# Design review: a minibinder for a LysR substrate-binding domain-containing protein

The target is a LysR substrate-binding domain-containing protein from Hyphomicrobiales, and the sequence used may be one domain of it.

Target sequence: MTAGLSRHRLVVEADAHPNLMLRLLEPFAIHDVQPTRIRLDGPADGRIDPANLGGMRAEIAFVASHALAERLWARIDVMVPVRTSHLVSSALSEAAA

The site combines an exposed strand edge, a largely hydrophobic helix face and nearby loops. The binder has 63 residues.

Starting design: FRIEAIVYEAPSPRRAGNGEPEVVIEVRVRNEGGAPPTEAALREAEQIRARLRRIAERRRRRQ

Backbone model:
């Protein structure tokens, strides 16, 4: 019974930073939420001037209550390198293996 | 570059003695255009793997 849990994907656009994903994962570690999938898209040369809007994009998929997902999102949205972030939520799929 | 990771539970043939499933972390690093990944990207991928493993280990201890 998974009542109260939902599938979430947190989508983050951020300044290029060598430890971006590690910083994004810190709230997940604090709240004992295991990401199930991540994706980090970085610049080819690893150096992007933040003023030029070049940067990195991260996606973190996880399962949590909606309230906890909102807390994780809120903590990430205020991080210094984060330009924008938003949370995509869906019900757990009954057909998912 | 792109780093992708997937975290899931799978049966472990090695088992720690009770057949409990093992958390598996798969990390892939690639560069656009087929160039080899940079040392920095590979280092970041390994740090991400370690962080994901630490989260999994903390969760298991809490159970």
């Amino acid at each position: 019974m998974t009542a109260g849990l939902s599938r979430h994907r947190l989508v983050v656009e951020a300044d290029a930073h060598p430890n971006l994903m590690l910083r994004l994962l810190e709230p997940f570690a604090i709240h004992d939420v295991q990401p199930t999938r991540i994706r980090l898209d970085g610049p080819a040369d690893g150096r992007i001037d933040p003023a030029n809007l070049g940067g990195m994009r991260a996606e973190i998929a996880f399962v949590a209550s909606h309230a906890l997902a909102e807390r994780l999102w809120a903590r990430i949205d205020v991080m210094v390198p984060v330009r924008t972030s938003h949370l995509v939520s869906s019900a757990l799929s009954e057909a998912a293996a | 570059f792109r780093i992708e990771a997937i975290v899931y539970e799978a049966p472990s043939p090695r088992r720690a003695g009770n057949g409990e499933p093992e958390v598996v972390i798969e990390v892939r690093v690639r560069n656009e255009g087929g160039a080899p990944p940079t040392e920095a990207a590979l280092r970041e991928a390994e740090q991400i793997r370690a962080r994901l493993r630490r989260i999994a280990e903390r969760r298991r201890r809490r159970q």

The binder's first strand pairs with the target backbone from Thr36 to Gly42. Its helix lies across target Met21, Leu22, Leu25, Phe28 and Ala29, ending in arginines around target Asp32. All structures and binding outcomes here are computed predictions, not measurements. Each design is made from the best so far, called the template, and compared with it.

## 1. Val7 to Ile, Arg51 to Leu, Ile55 to Met

Together these swaps are predicted to leave binding about the same, and the starting design remains the template. Binder Leu51 lies against target Leu22 and Leu25 but gives up arginine's salt bridge to Glu26 and its hydrogen bond to the Leu22 backbone. Binder Ile7 and Met55 both reach target Pro35, so gains and losses may cancel.

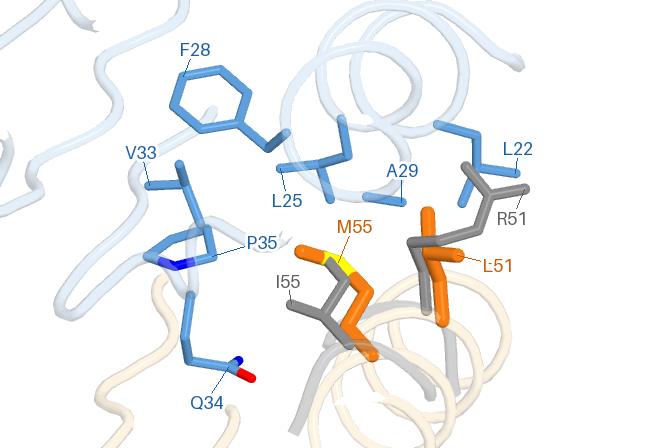
Binder Ile55 to Met and Arg51 to Leu, with old side chains gray and new ones orange, beside target Leu22, Leu25, Phe28 and Pro35 in blue. Each close-up shows one of several predicted models, with close polar atoms joined by dashes; only those that persist from model to model count as bonds in the text.

## 2. Val7 to Ile, Ala41 to Asn, Glu44 to Arg

This design is more likely to bind, by the model, and becomes the template. The extra carbon of binder Ile7 again reaches target Pro35. Binder Arg44 donates a hydrogen bond to the backbone of target Pro18, where glutamate only grazed the surface, and Asn41 sits loosely by target Gly46. No swap can be credited alone.

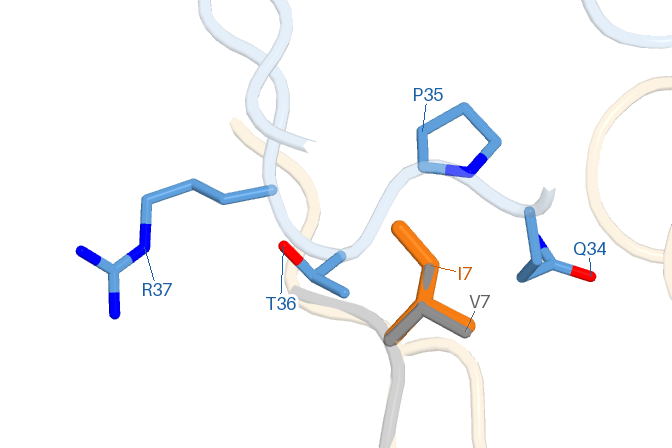
Binder Val7 to Ile beside target Gln34, Pro35 and Thr36.

## 3. Ala5 to Ser, Arg44 to Asn, Arg58 to Lys

The combination is predicted to impair binding and is dropped. Binder Asn44 loses the hydrogen bond to target Pro18, while Lys58 preserves the salt bridge to target Asp32. Binder Ser5 keeps alanine's contacts, but placing a hydroxyl against hydrophobic target Ile38 may carry a cost.

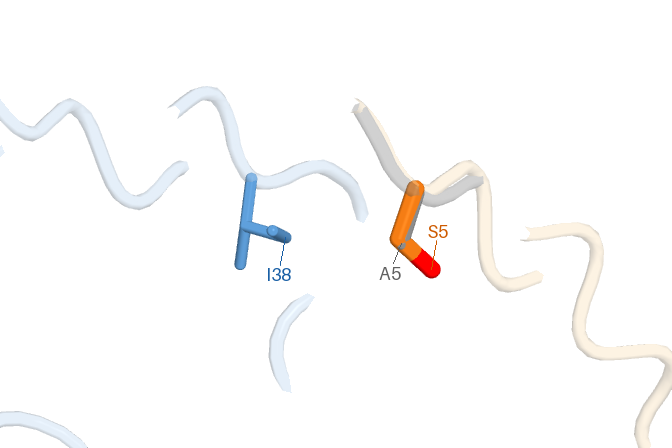
Binder Ala5 to Ser beside target Ile38.

## 4. Phe1 to Val, Ala5 to Arg, Leu52 to Tyr

A far weaker binder is expected, so the template stands. The model cannot place this design reliably, leaving only the old contacts as evidence. Binder Ala5 faces target Ile38, and binder Leu52 fits against target Leu25 and Pro35, where larger residues may not fit. Valine also offers less surface than Phe1 to target Leu40 and Pro43.

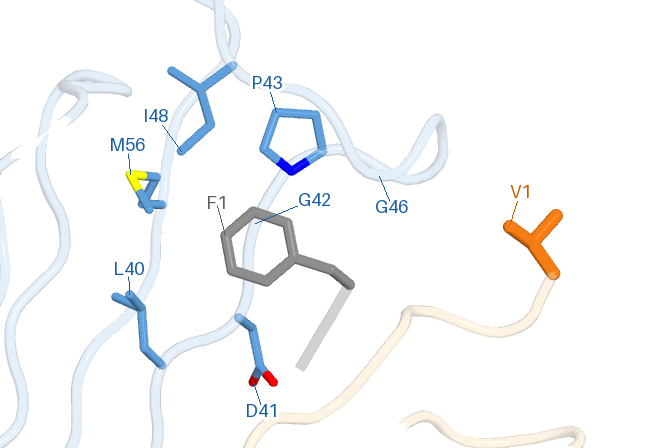
Binder Phe1 to Val, laid onto the template's pose, near target Leu40, Gly42, Pro43 and Met56.

## 5. Ile7 to Asn

This single swap is predicted to be very harmful and is discarded. Binder Asn7 keeps the backbone pairing with target Thr36, but replaces nonpolar contact with target Pro35 by a hydrogen bond to its backbone. That bond probably fails to repay the lost packing and the cost of stripping water from an amide.

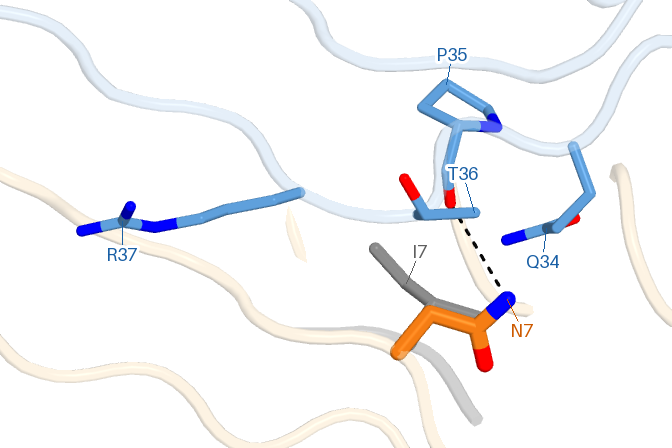
Binder Ile7 to Asn beside target Gln34, Pro35 and Thr36.

## 6. Glu32 to Asp, Ile48 to Thr, Leu52 to Phe

By the model, this design is much less likely to bind, and it is set aside. No dependable bound structure emerges. In the template, binder Ile48 covers target Met21 and binder Leu52 meets target Leu25 and Pro35. Threonine may be too polar or phenylalanine too bulky, and shortening binder Glu32 could cost its contact with target Ala44.

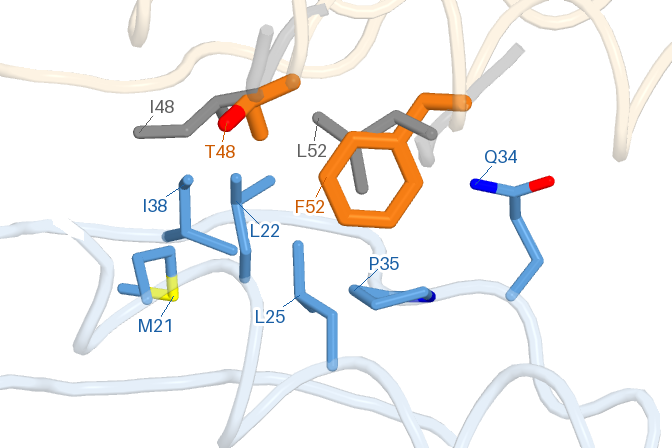
Binder Leu52 to Phe and Ile48 to Thr, laid onto the template's pose, near target Met21, Leu25 and Pro35.

## 7. Glu4 to Met, Glu32 to Gln, Arg51 to His

These swaps are predicted to impair binding severely and are not kept. The binder shifts: its Met4 pairs with target Gly42, previously the partner of Phe1, and its Ile6 pairs with target Leu40. Binder His51 also lacks arginine's hydrogen bond to target Leu22. The slipped strand pairing may explain the decline, though which swap causes it is unclear.

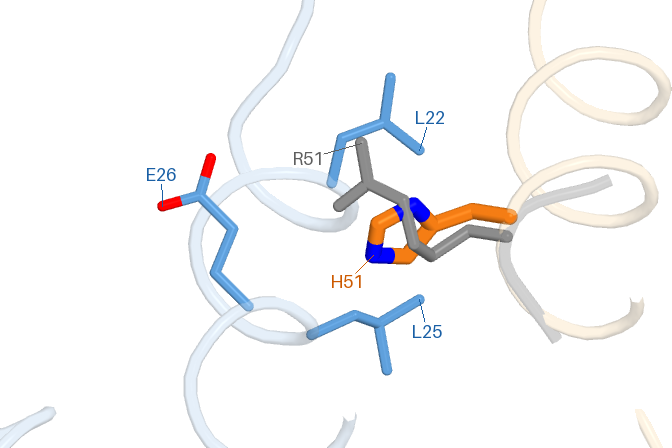
Binder Arg51 to His beside target Leu22, Leu25 and Glu26.

## 8. Asn41 to Trp, Ile48 to Phe, Ile55 to Tyr

The result is expected to be a much weaker binder, and the template is unchanged. Its position on the target is uncertain. Aromatic rings replace the isoleucines that meet target Met21, Phe28 and Ala29, and together with the tryptophan they may keep the helix from seating.

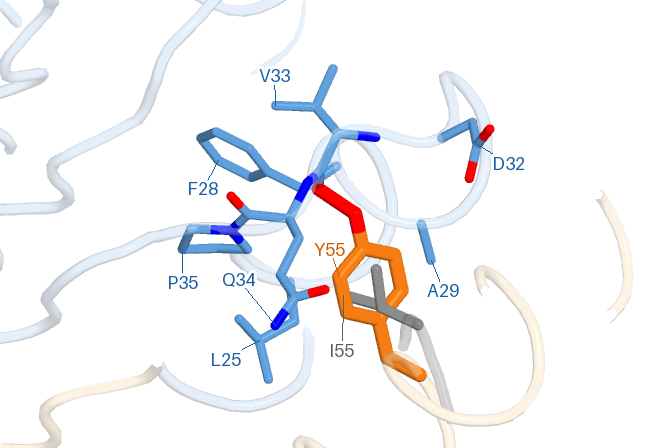
Binder Ile55 to Tyr near target Phe28, Ala29 and Gln34.

## 9. Arg59 to Tyr

The swap is predicted to be harmless, but brings no gain and is not adopted. Binder Tyr59 stays against target Gln34 while losing arginine's contacts with target Asp32. Those contacts appear dispensable, perhaps because binder Arg58 and Arg62 still pair with that aspartate.

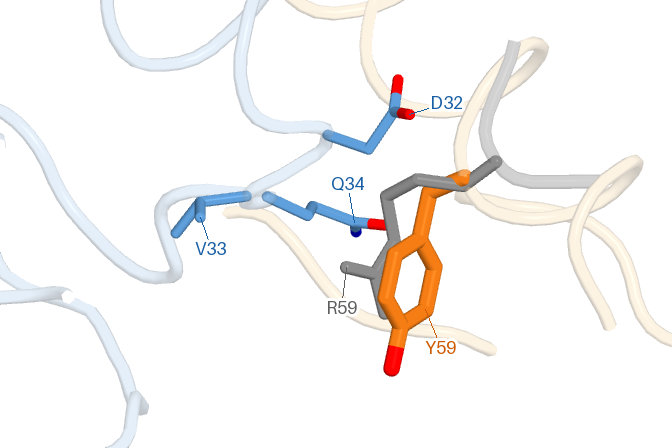
Binder Arg59 to Tyr beside target Asp32, Val33 and Gln34.

## 10. Arg44 to Gly

This design is about as likely to bind as the template, by the model, and Arg44 stays. Glycine loses the hydrogen bond to target Pro18 and makes no lasting contact, while binder Ile6 picks up target Arg37. This suggests that the bond alone explains neither design 2 nor design 3.

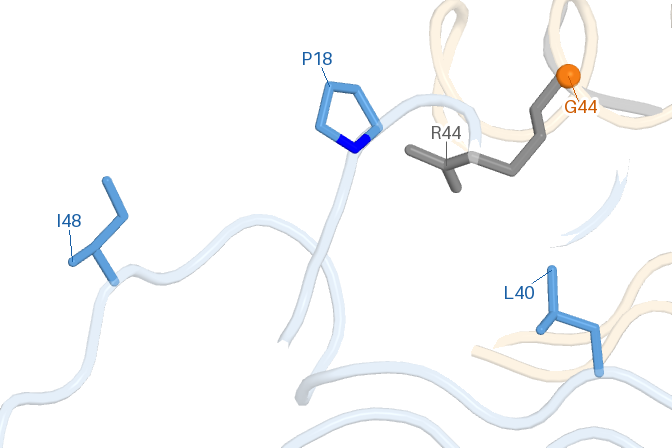
Binder Arg44 to Gly near target Pro18, Leu40 and Ile48.

## 11. Ile6 to Thr, Arg51 to Leu, Arg62 to Leu

Predicted binding improves, and all three swaps enter the template. Binder Leu51 gives target Leu22 and Leu25 a fully nonpolar partner. Binder Leu62 touches target Asp32 without the former salt bridge, and Thr6 hardly meets the target. A better hydrophobic match is plausible, but Leu51 is also in design 1, which shows no gain, so the cause remains open.

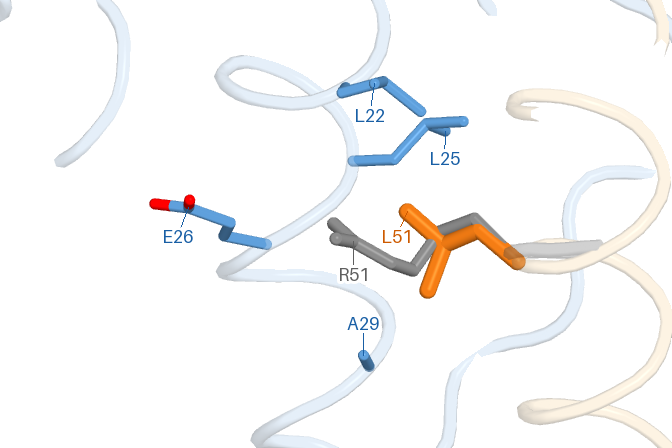
Binder Arg51 to Leu beside target Leu22, Leu25 and Glu26.

## 12. Ile7 to Val, Leu51 to Ala, Ile55 to Met

This set is predicted to be very harmful and is dropped. Binder Val7 no longer reaches target Pro35, Ala51 only brushes target Leu22 and Leu25, and binder Arg59 lets go of target Asp32. Met55 keeps broad contact and is tolerated in design 1, so the shortened side chains are the likelier cause.

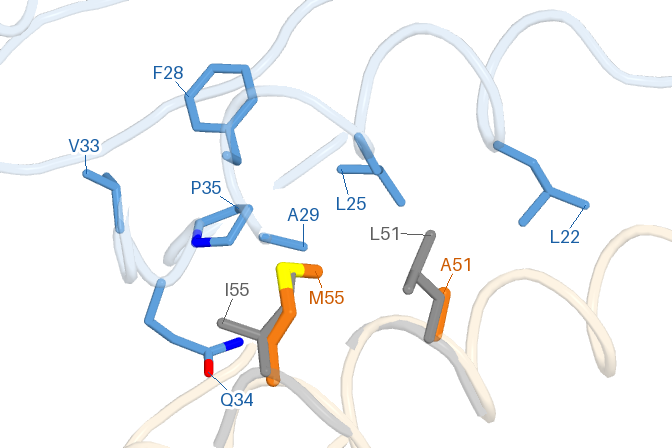
Binder Ile55 to Met and Leu51 to Ala beside target Leu22, Leu25, Phe28 and Pro35.

## 13. Glu4 to Ile, Arg44 to Met, Ile55 to Lys

The model makes binding far less likely, so the template stands. Binder Lys55 gains a salt bridge to target Asp32 and Met44 finds new nonpolar contacts, but binder Ala5, Ile7 and Gln47 lose target Ile38, Pro35 and Leu22, respectively. Binder Ile4 only skims target Arg39. Putting a charge where isoleucine covered target Phe28 may unsettle the hydrophobic center.

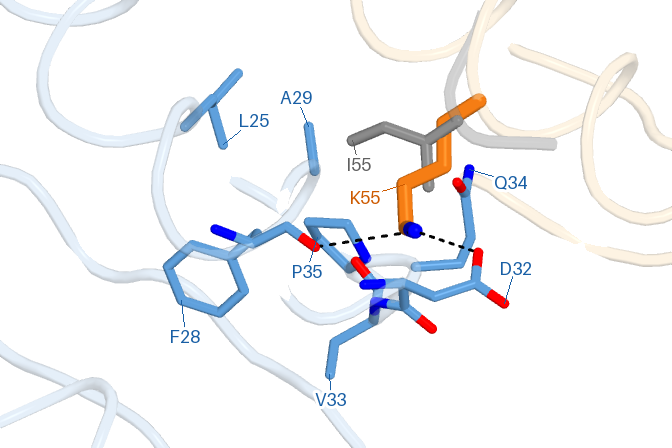
Binder Ile55 to Lys beside target Phe28, Ala29, Asp32 and Gln34.

## 14. Ile3 to Glu, Glu32 to Ala, Arg44 to Glu

This design is expected to be a far weaker binder and is discarded. Binder Glu3 keeps its backbone pairing but sets a carboxylate against target Leu40. Binder Glu44 loses the hydrogen bond to target Pro18 and lies near the same leucine, while Ala32 withdraws from target Ala44. Neighboring negative charges on a nonpolar patch may be the problem.

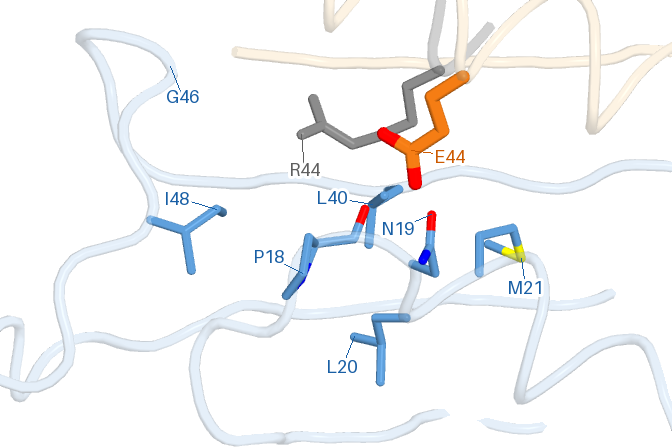
Binder Arg44 to Glu near target Pro18, Met21 and Leu40.

## 15. Ile48 to Leu, Ala56 to Asp, Leu62 to Phe

Binding is predicted to be greatly impaired, and none of the swaps is kept. Binder Leu48 still meets target Met21, and the Asp56 backbone still bonds to target Gln34, but Phe62 leaves target Asp32. Binder Ala5 and Ile55 lose target Ile38 and Phe28. These modest changes do not clearly explain so large a decline.

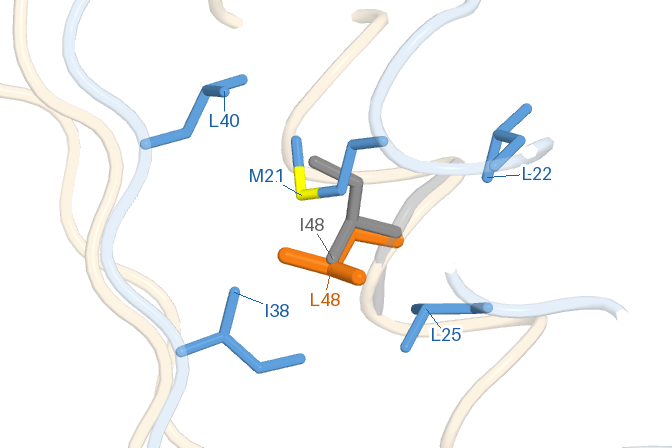
Binder Ile48 to Leu beside target Met21, Leu22, Leu25 and Ile38.

## 16. Glu4 to Asp, Ala56 to Val, Leu62 to Arg

The swaps are predicted to be very harmful together, leaving the template as it is. New salt bridges join binder Asp4 to target Arg37 and Arg39, and binder Arg62 to target Asp32. However, Val56 now presses on target Gln34, which loses its hydrogen bond to binder Leu52, and Ile55 again leaves target Phe28. As in design 15, added bulk at binder position 56 may lift the helix.

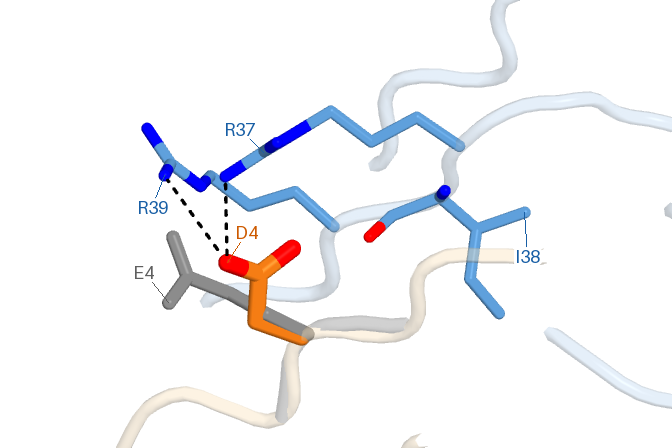
Binder Glu4 to Asp beside target Arg37, Ile38 and Arg39.

## 17. Phe1 to Asn, Arg2 to Phe, Leu51 to Glu

Little change in binding is predicted, and the template is retained. Binder Asn1 loses the ring's packing but still pairs with target Gly42. Binder Phe2 removes both a salt bridge to target Asp41 and a like charge beside target Arg39, effects that may offset each other. Binder Glu51 still lies along target Leu22 and Leu25, probably through its methylene groups.

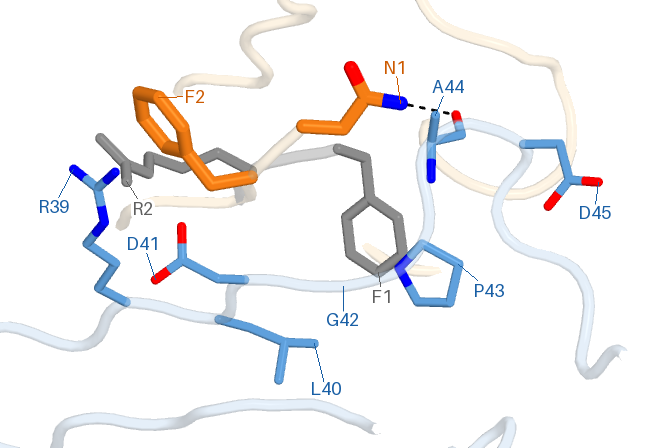
Binder Phe1 to Asn and Arg2 to Phe beside target Arg39, Leu40, Asp41 and Gly42.

## 18. Thr38 to Arg

On its own, this swap is predicted to be helpful, and it joins the template. Threonine scarcely reaches target Asp45, whereas binder Arg38 extends along target Gly46 and Arg47. Binder Asn41 gains a hydrogen bond to that glycine's backbone, and binder Ile3 and Arg44 settle against target Leu40 and Pro18. The closer fit apparently outweighs repulsion from target Arg47.

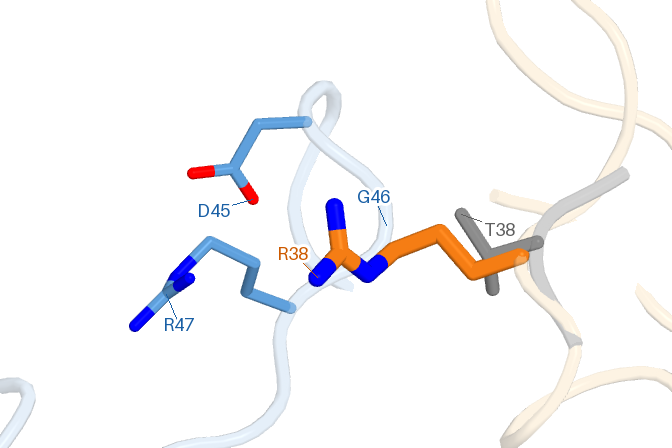
Binder Thr38 to Arg beside target Asp45, Gly46 and Arg47.

## The final design

Design 18 is the best overall. By the model, it is far more likely to bind than the start, and its interface is predicted with confidence. It carries Ile6 to Thr, Val7 to Ile, Thr38 to Arg, Ala41 to Asn, Glu44 to Arg, Arg51 to Leu and Arg62 to Leu.

Final sequence: FRIEATIYEAPSPRRAGNGEPEVVIEVRVRNEGGAPPREANLRRAEQIRALLRRIAERRRRLQ

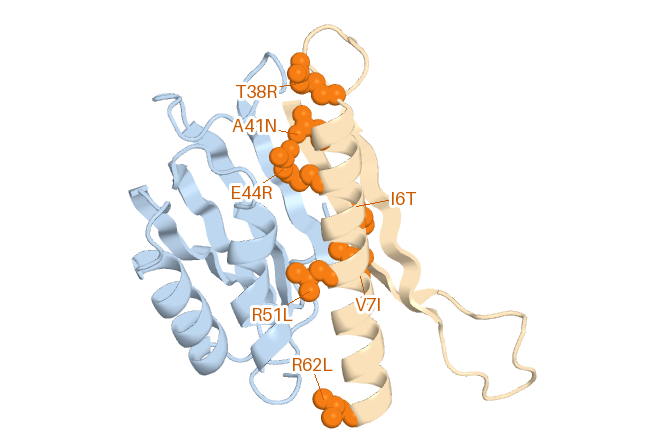
The final complex, with the target pale blue, the binder pale orange and side chains that differ from the start as orange spheres.

## What this target wants from a binder

The predictions favor a strand paired in register with target Thr36 to Gly42, with nonpolar residues at binder positions 3, 5 and 7. The evidence is clearest for Ile7 against target Pro35, where asparagine alone causes a large predicted loss. In the binder loop, Arg38 is favored, probably for its reach to target Gly46 and Arg47.

On the binder helix, the predictions favor aliphatic Ile48, Leu51, Leu52 and Ile55 over the target's hydrophobic face, and a small Ala56 beside target Gln34. Binder position 51 seems to need reach more than a particular charge, while positions 44 and 59 each tolerate a drastic swap.

Combined swaps suggest, less certainly, avoiding aromatic rings at binder positions 48, 52 and 55, charges at 3, 5 and 55, and bulk at 56. In these predictions, added salt bridges and hydrogen bonds do not rescue a design whose central packing is disturbed.